# Designing a minibinder against a Sphingobacterium tetratricopeptide repeat protein

A lone tryptophan stands out in the binding site of this target, a tetratricopeptide repeat protein from Sphingobacterium. It shares the site with a leucine-rich helical surface and a loop carrying proline, tyrosine and charged side chains.

Target sequence: MVSNNRIEMADQRSTARLSINELMKQAKLLESEGKLEDAVKNYHTVIAKDKLHTAAYNRLMIVYHRQKMYKKELSTIKKALAAYENDLLKDQRKWKKLNGGSADLSQRLAKVLGLMQEDGLPRYEEPQVMAWRKRLGKIEQSIKKAKGVKT

Starting 70-residue minibinder: MSKTKFSQRFEIIMELLSIVEDALNKGLSEEETIRIAREYLEPVAESDPEIKEKAEEILREIRDFLRERR

Computed backbone of the complex, before any changes:
């Protein structure tokens, strides 16, 4: 049976039509073949389609780290963190819209259920986001060492 | 906490607010309002130990809120 080589070769450059799952599968194959630039391009297309795609961010970070491209790794971490912070802000805006006649009760219940932060807005954080914050600190240290800024 | 747990707790709050708002619109008594809220919470508490632990505190906050509006 003839697979992708005869009907899909033009799609390497026009990946916008592929599903996220197809892009991820193709990117992992490209990565396993050592075609890292093409894999990275696919991973970037995935996060353009789904700004919260954890696996694509993780693969980008790993590839950039192994290539010692620490500034690109840092940029990817910051992009992932910003995307997740923006998603939280969307949930916080939904919360603010519920401040009608029951605003005081909603805040009391949120406090009981452990959702409130000091700013009076509900907040959550996925374990992967916590891991990215730790990675951010480590990569920033690595970048400083590469510049030779030490006492 | 995870976004999934946050979303579940957010939904619990939204449902409780809806129960209280509906009860106020219908002029239900405090006791009837608390009974309806408790009936909602019981199945939720069976599947979530943290909600079970906090159920009476939730109901107390609702009761306090209703009494302050008198």
């Amino acid at each position: 049976m003839v697979s992708n080589n005869r009907i899909e070769m033009a799609d390497q450059r026009s990946t916008a039509r592929l599903s996220i799952n197809e892009l991820m599968k193709q990117a992992k194959l490209l990565e396993s073949e050592g075609k890292l630039e093409d894999a990275v391009k696919n991973y970037h297309t995935v996060i353009a389609k789904d700004k919260l795609h954890t696996a694509a961010y993780n693969r980008l970070m790993i590839v950039y780290h192994r290539q010692k491209m620490y500034k690109k790794e840092l940029s990817t971490i910051k992009k992932a963190l910003a995307a997740y912070e923006n998603d939280l802000l969307k949930d916080q805006r939904k919360w603010k819209k519920l401040n009608g006649g029951s605003a005081d009760l909603s805040q009391r219940l949120a406090k009981v259920l452990g959702l409130m932060q000091e700013d009076g807005l509900p907040r959550y954080e996925e374990p992967q986001v916590m891991a990215w914050r730790k990675r951010l600190g480590k990569i920033e240290q690595s970048i400083k060492k590469a510049k030779g800024v030490k006492t | 906490m995870s976004k999934t747990k946050f979303s579940q707790r957010f939904e619990i709050i939204m449902e409780l607010l809806s129960i209280v708002e509906d009860a106020l619109n219908k002029g239900l008594s405090e006791e009837e309002t608390i009974r309806i809220a408790r009936e909602y919470l019981e199945p939720v508490a069976e599947s979530d130990p943290e909600i079970k632990e906090k159920a009476e505190e939730i109901l107390r906050e609702i009761r306090d809120f209703l009494r302050e509006r008198r």

Every structure here is computed and every binding outcome is deduced from those models, with nothing measured in the laboratory.

At the start, binder helix 1 runs along target Trp95, Leu105, Leu109 and Leu113, while helix 3 meets target Leu105, Arg108 and Val112. Each design makes one edit to the baseline, meaning the best binder so far.

## 1. Glu68Met

Given Glu68Met, the model expects essentially unaltered binding. Glu68, on binder helix 3, forms a salt bridge with target Arg108 but also sits near the like charge of target Asp104. Methionine has no lasting contact, and binder Glu61 pairs with Arg108 instead, which may offset the loss. The baseline keeps Glu68.

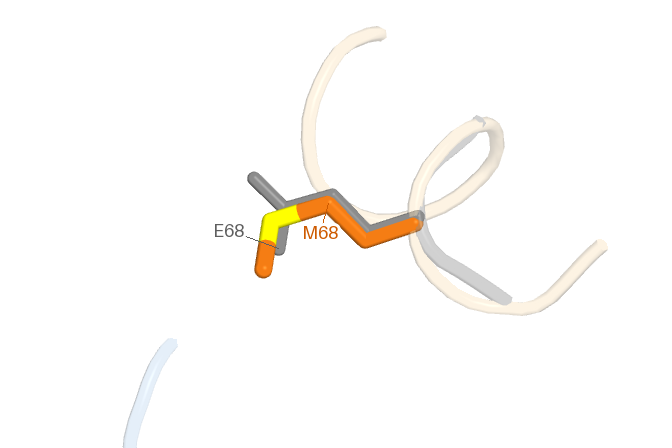
Glu68Met, with the old binder laid onto the new pose, the old side chain gray and the new one orange; target residues, blue in close-ups, are too distant to appear. Each close-up shows one of several predicted models, with close polar atoms joined by dashes; the text counts only contacts that most of the models share.

## 2. Lys3His

The Lys3His mutant is classed as affinity-neutral in the prediction. In the binder's N-terminal loop, Lys3 forms a salt bridge with target Asp87, rests against Tyr124 and Glu126, and makes a backbone hydrogen bond to Glu126. Histidine gives up all of this, while binder Thr4 settles against Glu126. The lysine's contacts therefore seem dispensable, and the baseline stands.

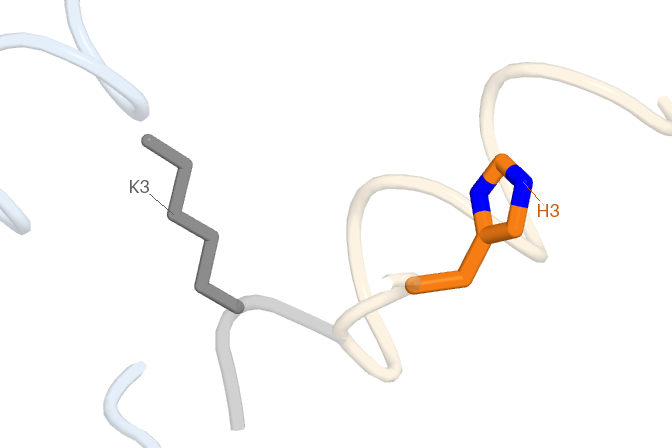
Lys3His, with the old binder overlaid on the new pose and no target residue near enough to draw.

## 3. Lys54Val

Grafting Lys54Val onto the baseline leaves its predicted grip about the same. On binder helix 3, Lys54 lies against target Val112 and hydrogen-bonds to its backbone. Valine keeps only the packing, and binder Glu61 gains a salt bridge with target Arg108. The hydrogen bond appears to be replaceable. The edit is not kept.

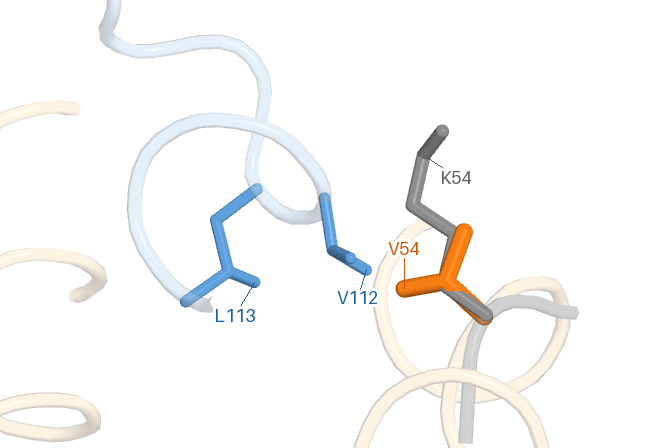
Lys54Val beside target Val112 and Leu113.

## 4. Met14Leu

Following Met14Leu, the modelled complex is about equally stable. From binder helix 1, methionine and leucine both touch target Leu98. They are similar in size and hydrophobicity, so either probably satisfies this contact. Met14 stays.

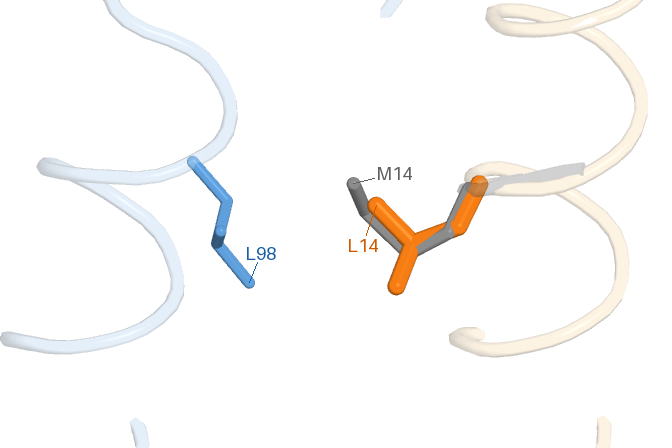
Met14Leu next to target Leu98.

## 5. Glu68Lys

The model says Glu68Lys leaves the interface about as strong as before. Reversing the charge turns the salt bridge with target Arg108 into a close approach of positive charges, and binder Glu61 again pairs with the arginine. Since acidic, neutral and basic residues fare alike, charge at binder position 68 seems to matter little. The baseline is unchanged.

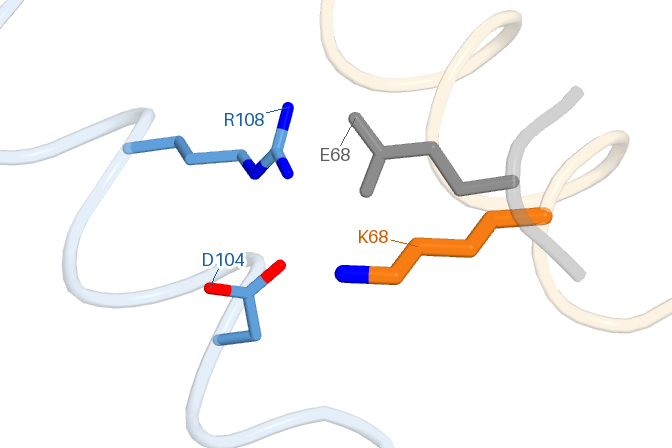
Glu68Lys with target Asp104 and Arg108.

## 6. Lys54Tyr

Given Lys54Tyr, expected binding is much the same. Like valine, tyrosine stays against target Val112 and loses the hydrogen bond to its backbone. This binder position appears to accept quite different shapes, each offering some nonpolar surface. The baseline retains Lys54.

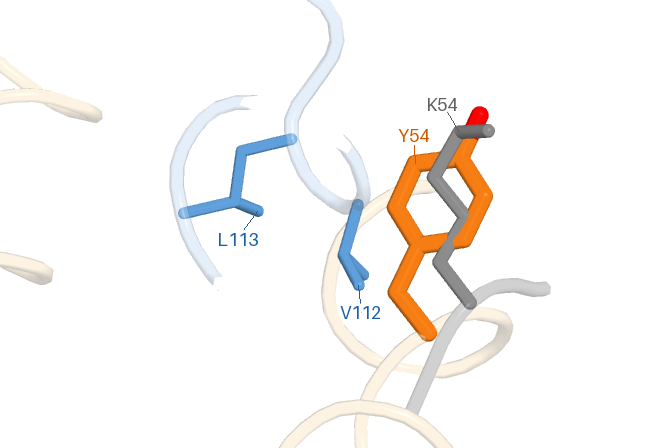
Lys54Tyr alongside target Val112 and Leu113.

## 7. Glu50Asp

Glu50Asp is predicted to be affinity-neutral. The edit shortens an acidic side chain on binder helix 3, and neither version engages the target consistently, so the interface probably has little to respond to. It is not carried forward.

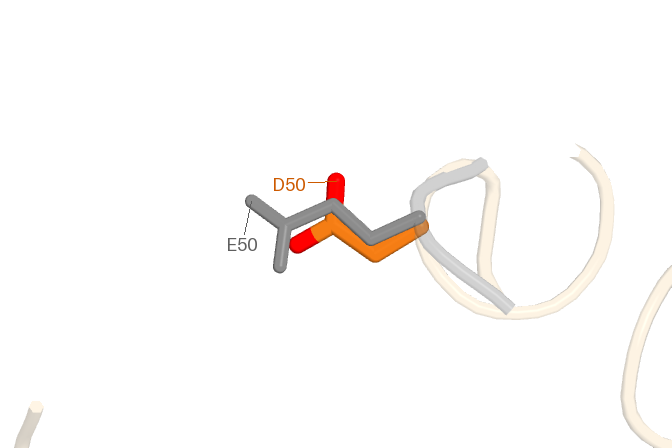
Glu50Asp, with no target residue close enough to show.

## 8. Met1Asn

Grafting Met1Asn onto the baseline improves its predicted grip. Binder Met1 lies against target Leu115 and shares a backbone hydrogen bond with Glu125, whereas asparagine only grazes target Lys49 and Asp50.

The neighbouring residues change partners too. Binder Ser2 now hydrogen-bonds to target Asp50, including through the backbone, and rests on Leu52, while binder Lys3 releases target Asp87, Tyr124 and Glu126. The gain plausibly comes from this repositioned loop more than from any contact of the asparagine itself. This design becomes the baseline.

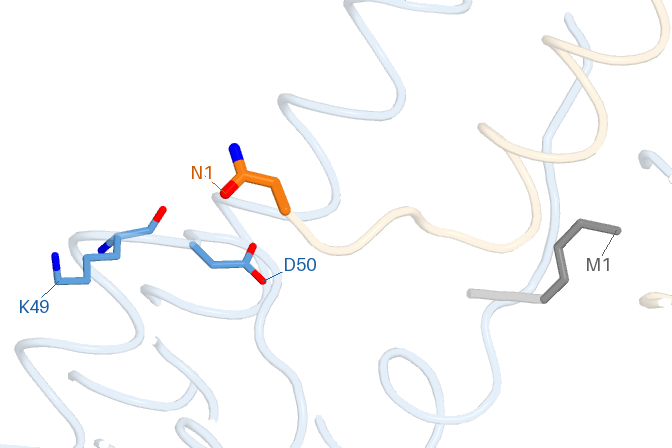
Met1Asn near target Lys49 and Asp50, with the old binder laid onto the new pose.

## 9. Phe10Ile

Following Phe10Ile, the complex is predicted to be far more stable. In the baseline, Phe10 on binder helix 1 contacts target Asp91, Lys94 and Trp95. Isoleucine keeps Trp95 and reaches target Pro122, although binder Phe6 loses touch with target Leu115.

A compact, branched side chain may fit between the tryptophan and proline rings better than a broad phenyl ring does, giving nonpolar contact on both sides. The edit joins Met1Asn in the baseline.

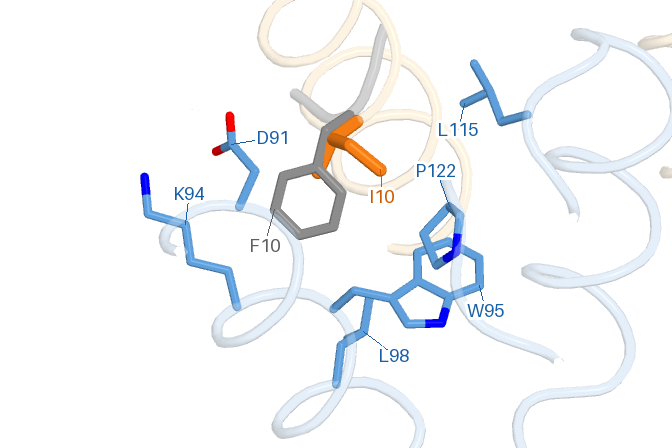
Phe10Ile among target Asp91, Lys94, Trp95, Leu98, Leu115 and Pro122.

## 10. Phe6Tyr

The model says Phe6Tyr greatly weakens the interface. Phe6, early in binder helix 1, nestles among target Leu88, Asp91, Gln92, Pro122, Arg123 and Tyr124, with a backbone hydrogen bond to Glu126. Tyrosine keeps most of these neighbours, adds Leu115 and hydrogen-bonds to the backbone of Pro122, but loses Gln92 and the bond to Glu126.

Accommodating the hydroxyl may shift the ring in a snug pocket, at a cost the new hydrogen bond cannot repay. Phe6 stays.

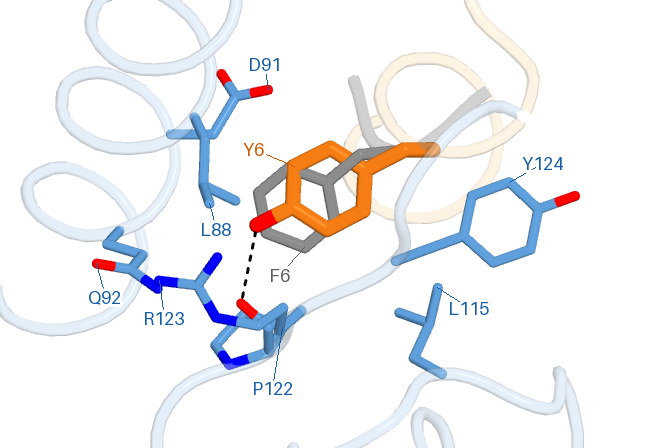
Phe6Tyr among target Leu88, Asp91, Gln92, Leu115, Pro122, Arg123 and Tyr124.

## 11. Thr4Trp

Given Thr4Trp, the model expects sharply diminished binding. Thr4, in the binder's N-terminal loop, tucks against target Tyr84 and Glu126, while tryptophan finds no lasting partner. Binder Ser2 also lets go of target Asp50 and Leu52.

The bulky indole probably cannot occupy the threonine's place and displaces the loop. New salt bridges from binder Lys3 to target Asp87 and Asp91 do not rescue the design, and the edit is dropped.

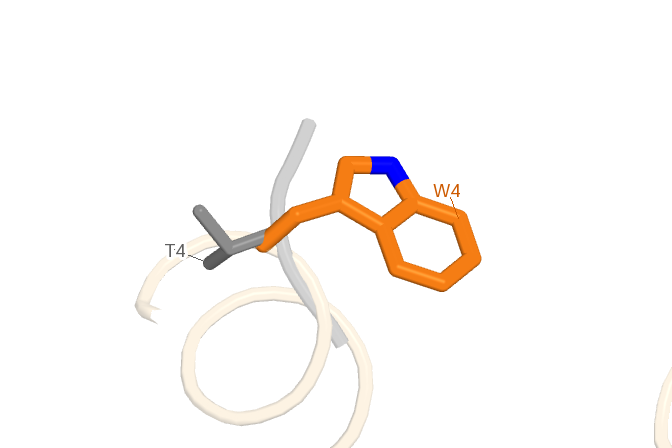
Thr4Trp, with the old binder superimposed on the new pose and no target residue within drawing range.

## 12. Leu17Asn

The Leu17Asn mutant is computed to be affinity-enhancing. On binder helix 1, Leu17 touches target Leu98, Leu105 and Ser106. Asparagine instead sits against target Ser102 and hydrogen-bonds to its backbone and to Ser106. Binder Lys54 also gains contact with target Leu113.

Despite the surrounding leucines, this spot offers polar groups that an amide can satisfy and a hydrocarbon cannot, which likely explains the gain. The baseline now carries Met1Asn + Phe10Ile + Leu17Asn.

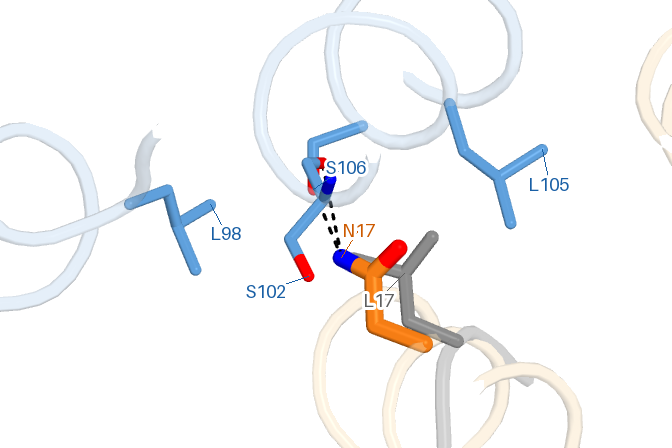
Leu17Asn with target Leu98, Ser102, Leu105 and Ser106.

## 13. Lys5Phe

Adding Lys5Phe to the baseline leaves its modelled grip essentially unchanged. At the start of binder helix 1, either residue leans on target Tyr124 and makes a backbone hydrogen bond to Glu126, so the aromatic ring seems to add little. Elsewhere, binder Glu21 gains a hydrogen bond to target Ser102, and binder Lys54 parts from target Leu113. Lys5 is retained.

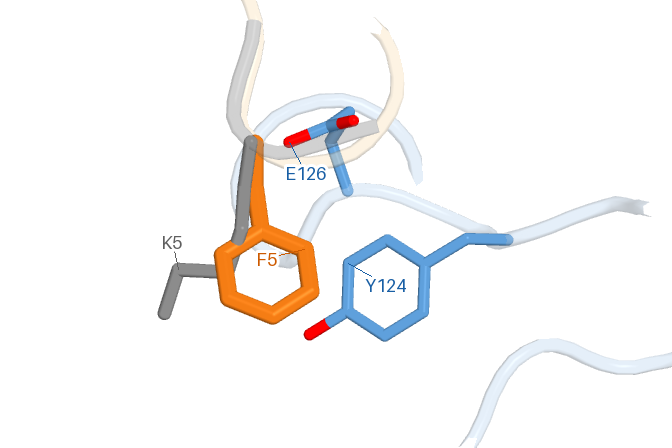
Lys5Phe beside target Tyr124 and Glu126.

## 14. Ile51Leu

Following Ile51Leu, the computed complex is less stable. Both isomers meet target Leu113 from binder helix 3, and the design even adds contacts from binder Ile58 and Ile62 to target Leu113 and Leu105, respectively. The contacts do not explain the decline. The baseline keeps Ile51.

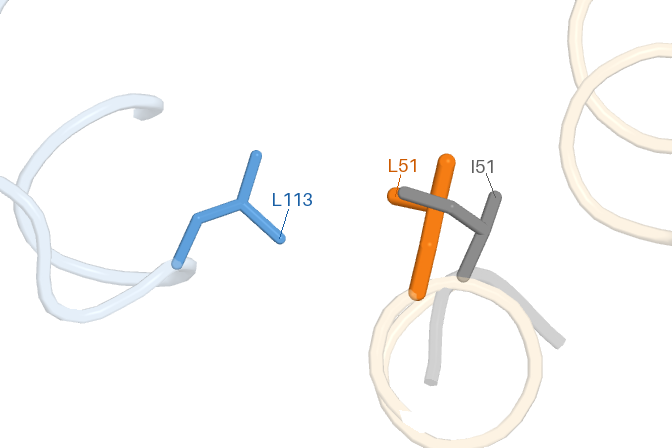
Ile51Leu next to target Leu113.

## 15. Phe6Asn

According to the model, Phe6Asn weakens the interface severely. Asparagine still touches target Tyr124 and hydrogen-bonds to Glu126, but the ring's packing against Leu88, Asp91, Pro122 and Arg123 is gone. Binder Ser2 also leaves target Asp50 and Leu52, though binder Asn17 gains a hydrogen bond to target Asn99.

Taken with Phe6Tyr, this suggests a pocket that prefers to be filled by a wholly nonpolar ring. The edit is discarded.

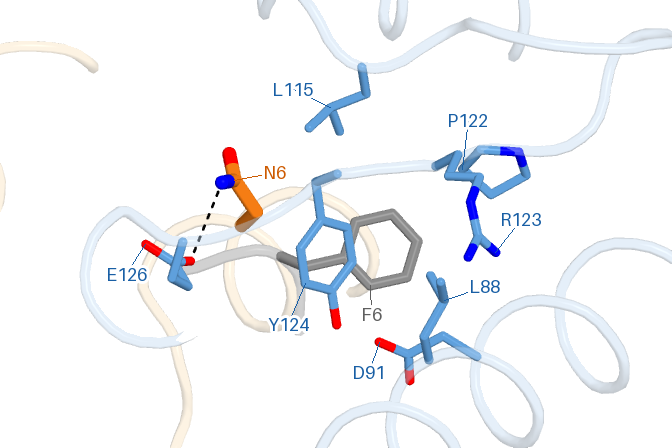
Phe6Asn among target Leu88, Asp91, Leu115, Pro122, Arg123, Tyr124 and Glu126.

## 16. Thr4Lys

Given Thr4Lys, expected binding is greatly diminished. Lysine loses the threonine's contacts with target Tyr84 and Glu126 and forms no stable salt bridge, despite its complementary charge. Binder Ser2 moves from target Asp50 and Leu52 to Tyr124 and Glu126. As with tryptophan, a larger side chain seems to unseat the loop. Thr4 stays.

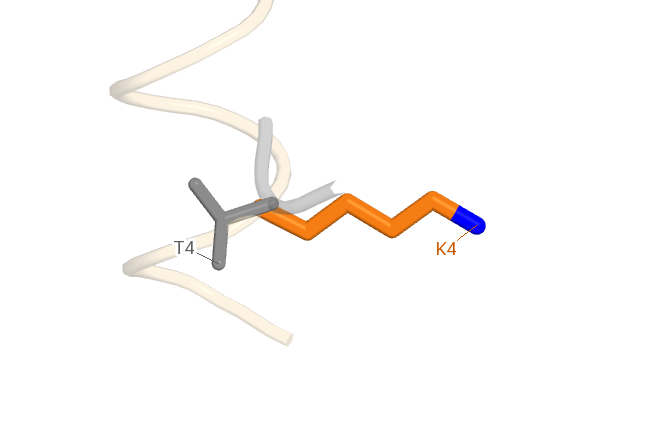
Thr4Lys, with the old binder laid onto the new pose and no target residue close enough to appear.

## 17. Asn1Ser

The prediction classes Asn1Ser as affinity-neutral. At the binder's N-terminus, asparagine brushes target Lys49 and Asp50, and serine brushes only Asp50. Their equivalence supports the idea that Met1Asn helps through the loop's placement and does not depend on the amide. The baseline keeps Asn1.

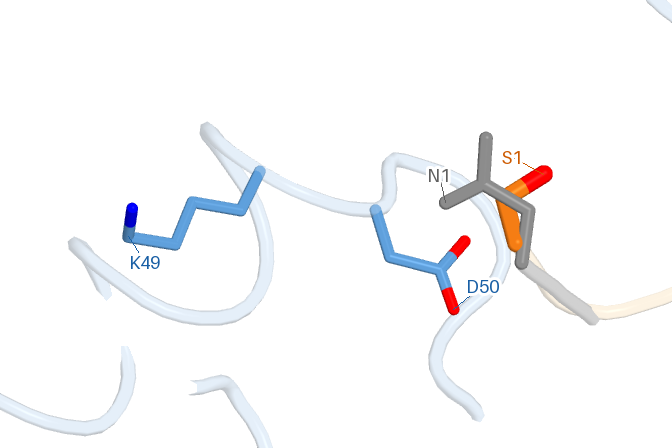
Asn1Ser near target Lys49 and Asp50.

## 18. Thr4Phe

Grafting Thr4Phe onto the baseline greatly loosens its predicted grip. Phenylalanine holds neither Tyr84 nor Glu126 of the target. Binder Ser2 again leaves target Asp50 and Leu52, this time for Glu126, and binder Lys3 pairs with target Asp87. Every larger replacement tried disrupts the same loop contacts, which points to size or shape more than charge. The edit is rejected.

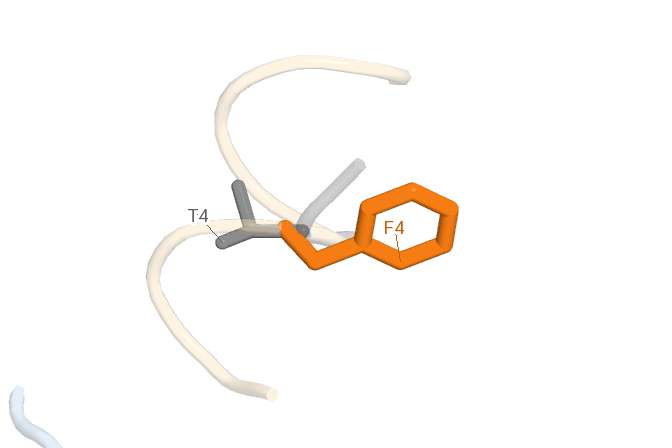
Thr4Phe, with the old binder overlaid on the new pose and no target residue near enough to show.

## 19. Phe65Trp

Following Phe65Trp, the modelled complex is about as stable as before. Phe65, on binder helix 3, covers target Gly101, Asp104, Leu105 and Arg108. Tryptophan trades the Asp104 contact for a hydrogen bond to the backbone of Gly101 and keeps the rest, apparently an even exchange. The baseline stands.

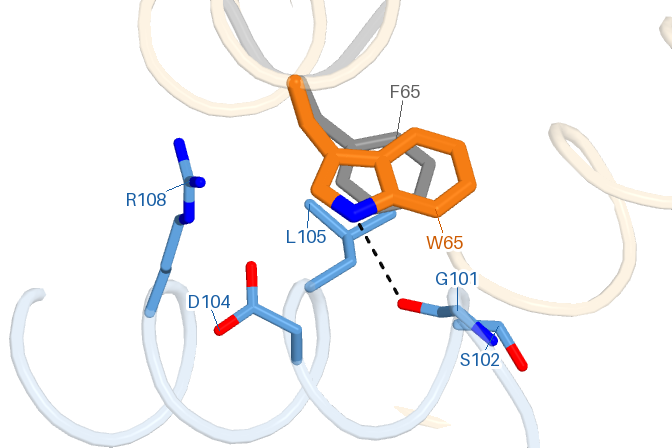
Phe65Trp with target Gly101, Ser102, Asp104, Leu105 and Arg108.

## The best design

The best binder is design 12, carrying Met1Asn + Phe10Ile + Leu17Asn. It is predicted to bind far better than the starting design, and its interface is modelled with confidence.

Final sequence: NSKTKFSQRIEIIMELNSIVEDALNKGLSEEETIRIAREYLEPVAESDPEIKEKAEEILREIRDFLRERR

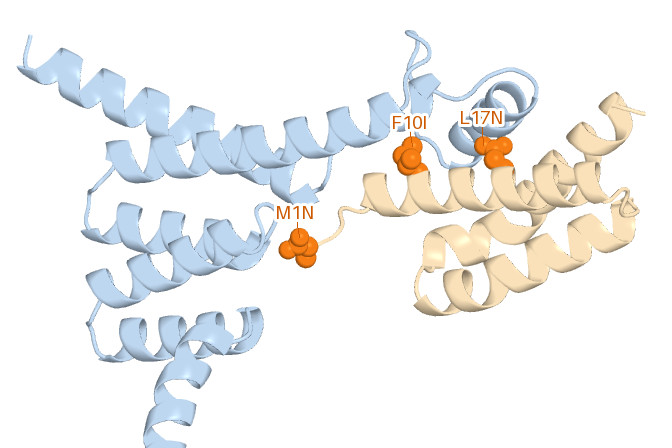
The whole final complex, with the target pale blue, the binder pale orange and the side chains that differ from the start as orange spheres.

## What this target wants from a binder

The predictions favor a largely hydrophobic face on binder helix 1, closely matched in shape to the target. Position 6 does best with phenylalanine, set between target Leu88 and the loop from Pro122 to Tyr124. Position 10 prefers isoleucine to phenylalanine against target Trp95 and Pro122. Position 17 is the polar exception, where asparagine hydrogen-bonds to target Ser102 and Ser106. Binder Ile13, Leu16 and Val20 extend the nonpolar face, though no edit tests them.

In the N-terminal loop, the models favor a small polar residue at position 1 and threonine at position 4, with binder Ser2 against target Asp50 and Leu52. On helix 3 they prefer isoleucine to leucine at position 51. Binder positions 3, 5, 14, 50, 54, 65 and 68 tolerate the replacements tried but gain nothing from them.

The changes to avoid, by these predictions, are long or bulky side chains at position 4 and either an added hydroxyl or a small polar residue at position 6. At both positions, newly gained hydrogen bonds or salt bridges do not make up for what appears to be a poorer fit.